Editing a minibinder against the endonuclease RuvC

The target was the crossover junction endodeoxyribonuclease RuvC: MRLLGLDPGLRITGWGVIEVTGNRIGHVADGVVRSDDRLSLAARLAQLHGGIVAVLKAYEPVEAAVEETFVNRNPASTLKLGQARGAVMLAPALAGLVVAEYQPSVVKKAVVGTGGAAKDQVGMMIRTLLPGATLETADAADALAIAICHAHYRAGALSLALARAGGGR

The starting binder had 84 residues: MLTLSAERKDEDGEWVELNVALDGDKIAASGVEEEHALEFKPLAHLSVTIFNALRDRNPDLKEFEYPAELAGRPLRFTVTFEEQ

The binder laid its first helix across a site that included the target's G22–I25 stretch and its helical residues K109–V112, M125, T128, L129, H152 and Y153. Alongside, the binder's fifth strand met target V112 and the loop residue G113. All structures and outcomes here are computed predictions, not experimental measurements. Each round edited the best design so far, the baseline.

Round 1. E39K was set against the baseline, and its predicted binding was far inferior. Binder E39, early in the first helix, had formed a salt bridge with target K109. The variant could not be placed reliably on the target, plausibly because an attraction had become a repulsion between lysines.

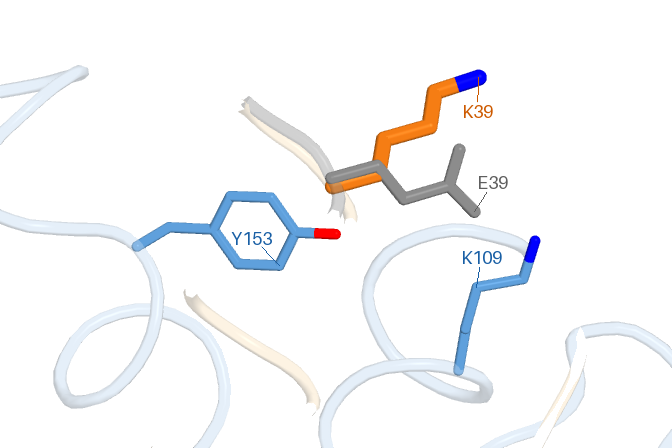
E39K near target K109 and Y153, with the variant laid onto the earlier pose, the old side chain gray, the new one orange and target residues blue. Here and below, any dashes link polar atoms that lie close in one sampled model; only those that persist from model to model count as bonds in the text.

Round 2. With D56S, predicted binding was weaker than the baseline's. Binder D56, at the other end of that helix, had paired with target R24. Serine is short and uncharged, so it could not preserve the salt bridge, and the variant's position on the target became uncertain.

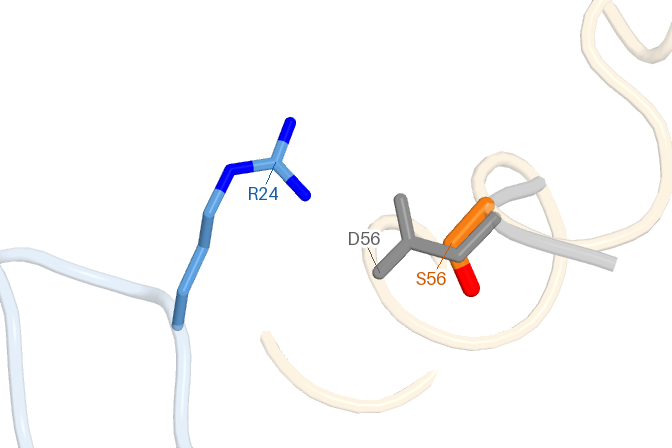
D56S beside target R24.

Round 3. Carrying D25N+Y66A, the binder was predicted to bind about as before. In a binder loop, N25 kept the contact with target G22 and added a hydrogen bond to N23. On the fifth strand, alanine gave up the tyrosine's contacts with target V112 and M125, including a hydrogen bond to the V112 backbone. Gain and loss may have cancelled, or both may have mattered little. Neither edit was kept.

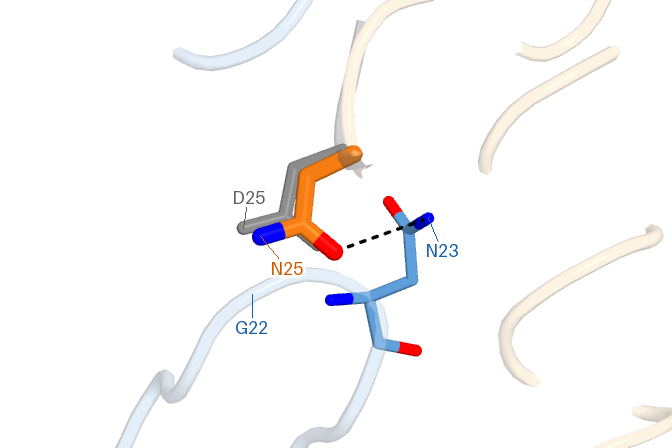
D25N near target G22 and N23, with the old binder laid onto the new pose.

Round 4. D56Q proved inferior to the baseline in predicted binding, and no dependable pose emerged. Glutamine can hydrogen-bond and reaches further than serine, but it too is neutral. This suggested that target R24 favored a negative charge over mere polarity.

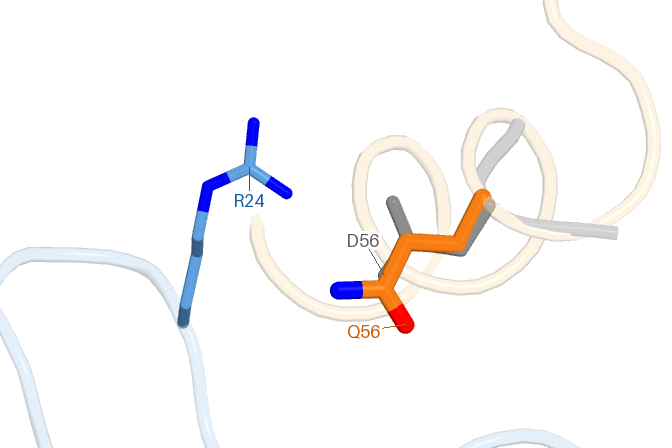
D56Q beside target R24.

Round 5. R57N gave weaker predicted binding than the baseline. Binder R57 had reached from the helix to hydrogen-bond with the backbone of target T128. Asparagine, probably too short for that span, made no lasting contact, and the hydrogen bond from binder T49 to target H152 also disappeared.

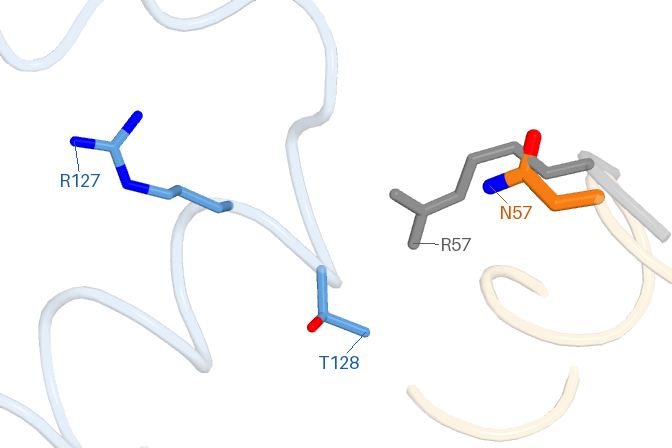
R57N near target R127 and T128.

Round 6. With L46A in place, the binder was predicted to bind more tightly, and this became the baseline. The mid-helix leucine had touched target A110, V111, V112 and H152, whereas alanine touched only H152. Binder H45 gained hydrogen bonds to target H152 and the G22 backbone, T49 traded its hydrogen bond with H152 for packing, and Y66 left target M125. Removing bulk may have let the helix settle more comfortably against H152.

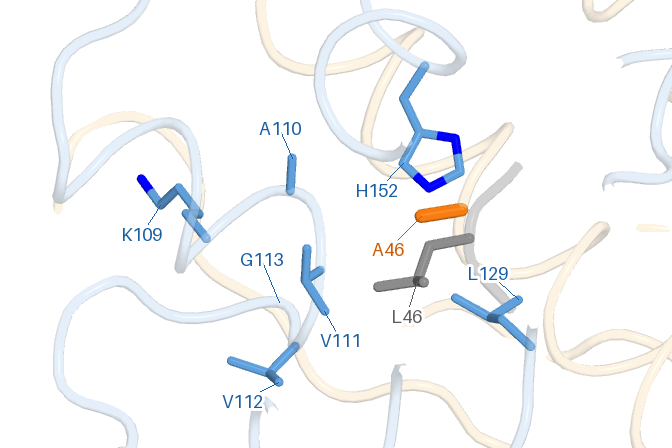
L46A among target A110, V111, V112 and H152.

Round 7. Against the new baseline, L43F+E69A was far inferior in predicted binding. In the helix, phenylalanine touched target K109 as leucine had. On the fifth strand, A69 lost the glutamate's contact with K109 and its backbone hydrogen bonds to target K109 and G113. Binder Y66 gained a hydrogen bond to the K109 backbone but lost its packing against V112, I50 left target M125, and the E39 salt bridge broke. The disturbance was broad and could not be assigned to either edit alone.

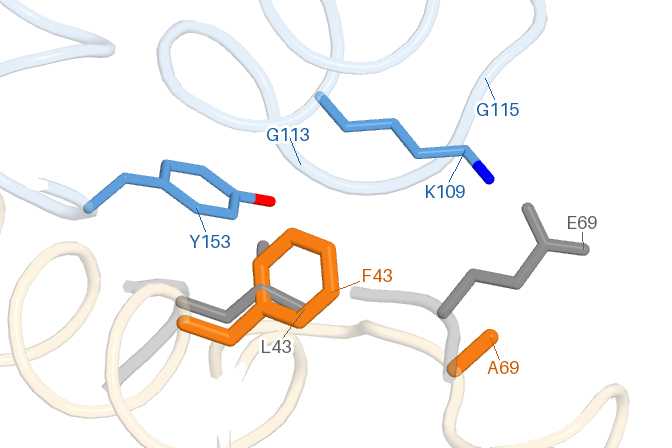
L43F+E69A near target K109 and G113.

Round 8. D56K made predicted binding far weaker, with no trustworthy placement of the binder. A positive side chain now replaced the partner of target R24. Although the baseline had changed since the neutral substitutions, this larger drop fitted repulsion added to a lost salt bridge.

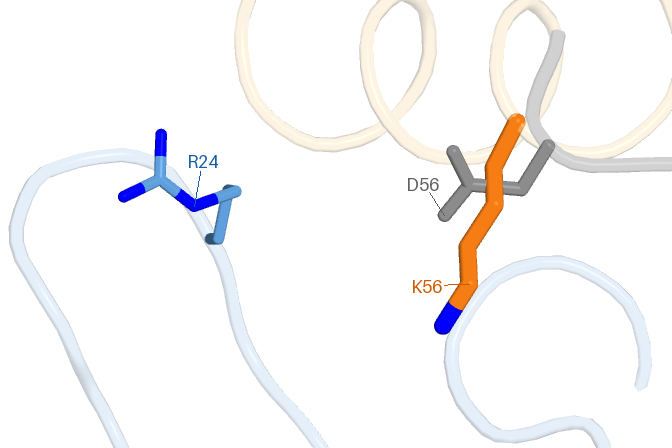
D56K beside target R24.

Round 9. With E39L, the binder was expected to hold the target far more loosely, and its pose was again unresolved. Leucine might lie against the aliphatic stem of target K109, but cannot pair with its charge. Since a neutral replacement was also costly, losing the acid seemed sufficient explanation even without repulsion.

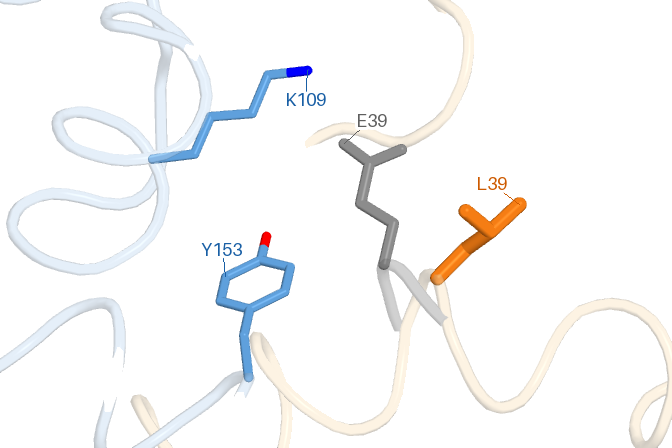
E39L near target K109 and Y153.

Round 10. K26V+Y66F was superior in predicted binding and became the baseline. Binder position 26, on the fourth strand, had no persistent target contact before or after. F66 kept the ring against target V112 and G113, while losing the hydrogen bond that tyrosine had made to the G113 backbone in the preceding baseline. The contacts did not explain the gain. Valine's preference for strands might have contributed, but the edits were not separated.

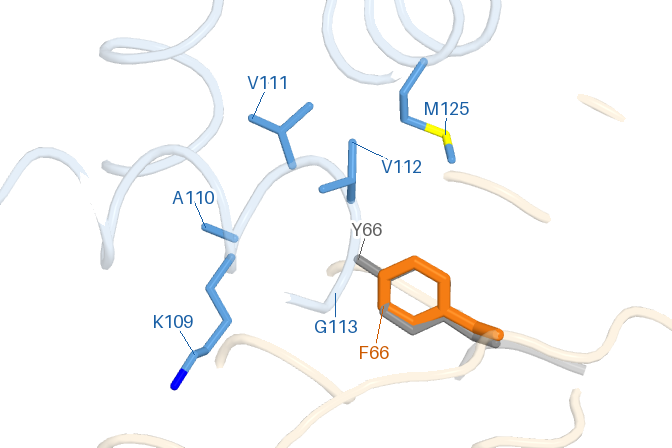
Y66F near target V112 and G113.

Round 11. P42A gave far tighter predicted binding and was carried forward. Alanine touched target H152 and Y153, just as proline had. The new contacts lay on the binder's fourth strand, where V26 met target S159 and L162, and the I27 backbone hydrogen-bonded to S159. Proline lacks the amide hydrogen used in helical hydrogen bonding, so replacing it may have relaxed the helix and brought that strand within reach.

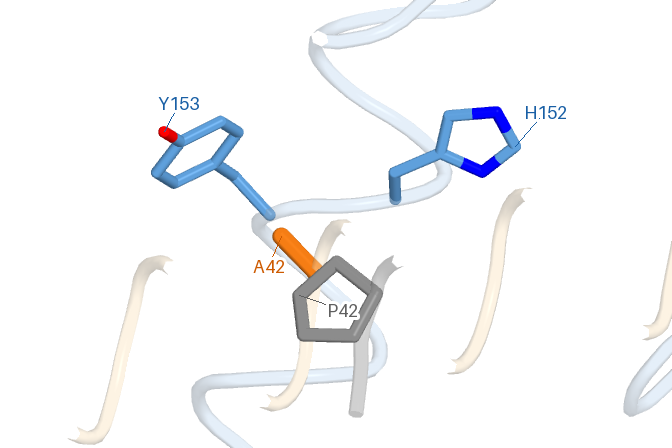
P42A against target H152 and Y153.

Round 12. With H45I, the binder was predicted to bind more loosely. Binder H45, in the helix, had hydrogen-bonded to target N23, H152 and the G22 backbone. Isoleucine still rested against target H152 and A155 but could make none of those bonds. Other contacts shifted both ways, with binder T49 regaining its hydrogen bond to H152 and V26 leaving target L162. The histidine's polar network was probably the decisive loss.

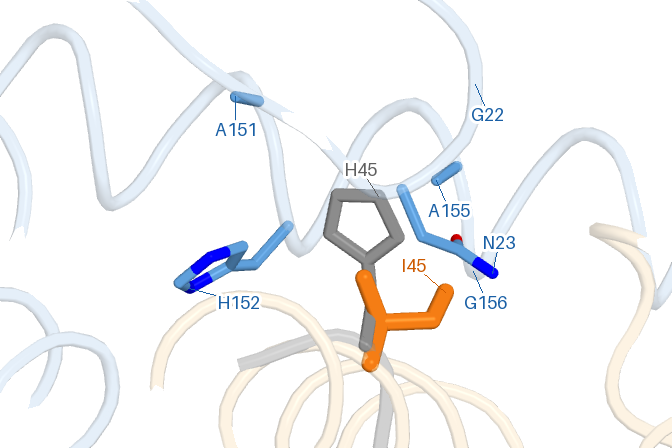
H45I among target G22, N23, H152 and A155.

Round 13. F66W was indistinguishable from the baseline in predicted binding and was not retained. The larger ring touched the same target residues, V112 and G113. Binder D25 gained a backbone hydrogen bond to target N23 and E39 met Y153, while V26 left target S159 and L162 and T49 left I25. There seemed to be room for tryptophan, but no net benefit.

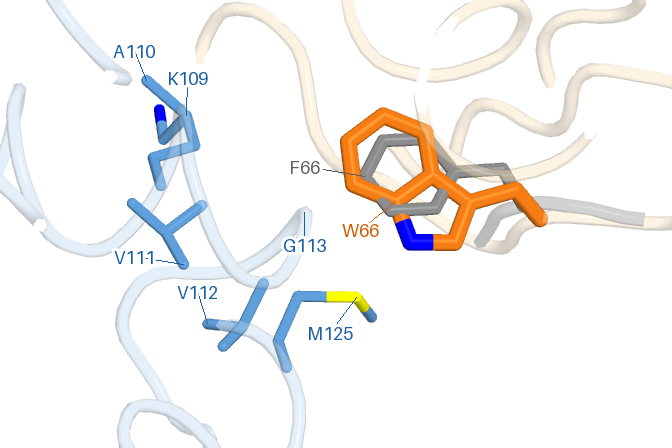
F66W near target V112 and G113.

Round 14. E34D and the baseline were predicted to bind about equally, so the glutamate stayed. From a binder loop, E34 had formed a salt bridge with target R164, which the shorter aspartate did not maintain. This pair apparently contributed little, perhaps because water competes well for charges on a flexible loop.

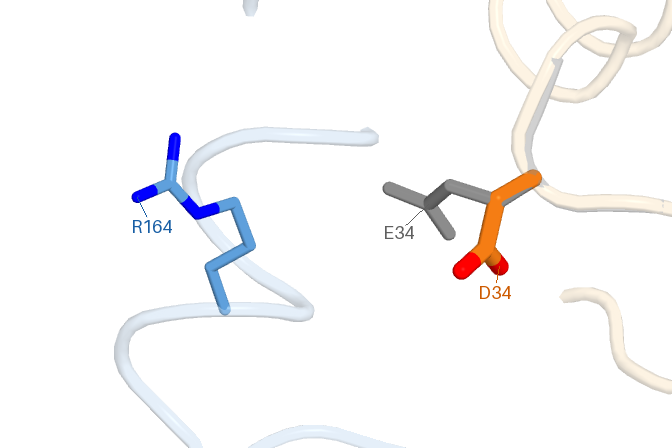
E34D beside target R164.

Round 15. With A68N, predicted binding loosened, and the edit was dropped. Binder A68, on the fifth strand, had sat against target G113, whereas asparagine only grazed G113 and K109. Binder F66 lost its contacts with target V112 and G113, and E69 exchanged its backbone hydrogen bond to G113 for a backbone hydrogen bond and salt bridge to K109. The larger, polar side chain probably nudged the strand off the target loop.

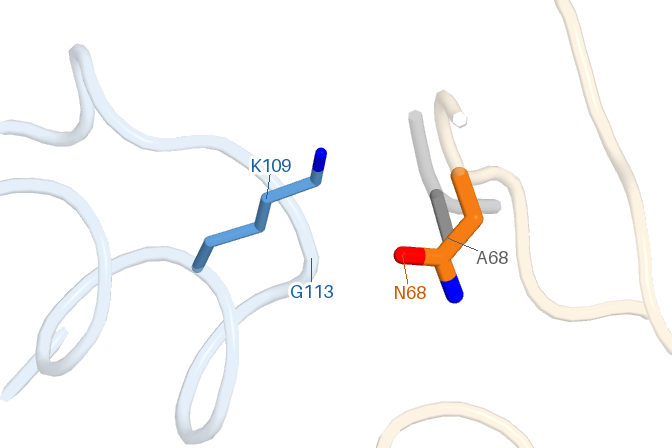
A68N near target K109 and G113.

The best design overall came from round 11 and carried K26V+P42A+L46A+Y66F. Its modelled interface was confident, and its predicted binding far exceeded that of the start.

Its sequence was: MLTLSAERKDEDGEWVELNVALDGDVIAASGVEEEHALEFKALAHASVTIFNALRDRNPDLKEFEFPAELAGRPLRFTVTFEEQ

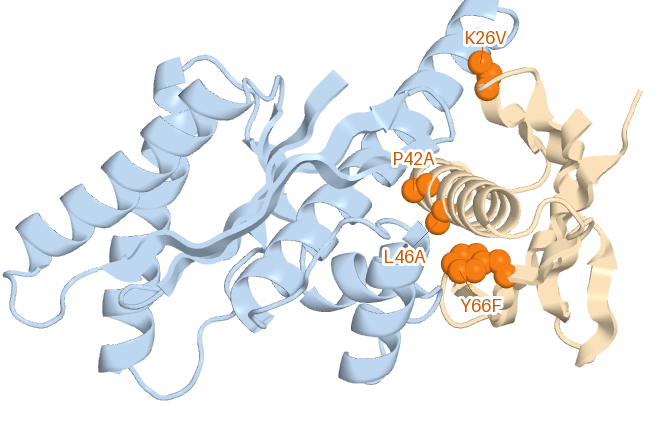
The final complex, with the target pale blue, the binder pale orange and side chains that differ from the start as orange spheres.

For this target, the predictions favored a helix held by acids at binder positions 39 and 56, facing target K109 and R24. Neutral or positive replacements at either were costly, whereas the loop salt bridge to target R164 was dispensable. Between those anchors they favored alanine at 42 and 46, beside target H152, and a hydrogen-bonding histidine at 45. Just beyond, a long arginine at 57 reached the target T128 backbone.

On the binder's fifth strand, the predictions favored a small residue at 68, close to target G113. Phenylalanine and tryptophan served about equally at 66, though an aromatic ring was never shown to be essential. The things to avoid were proline at 42, leucine's bulk at 46, a nonpolar replacement at 45, a short side chain at 57, a larger polar one at 68, and the combination L43F+E69A.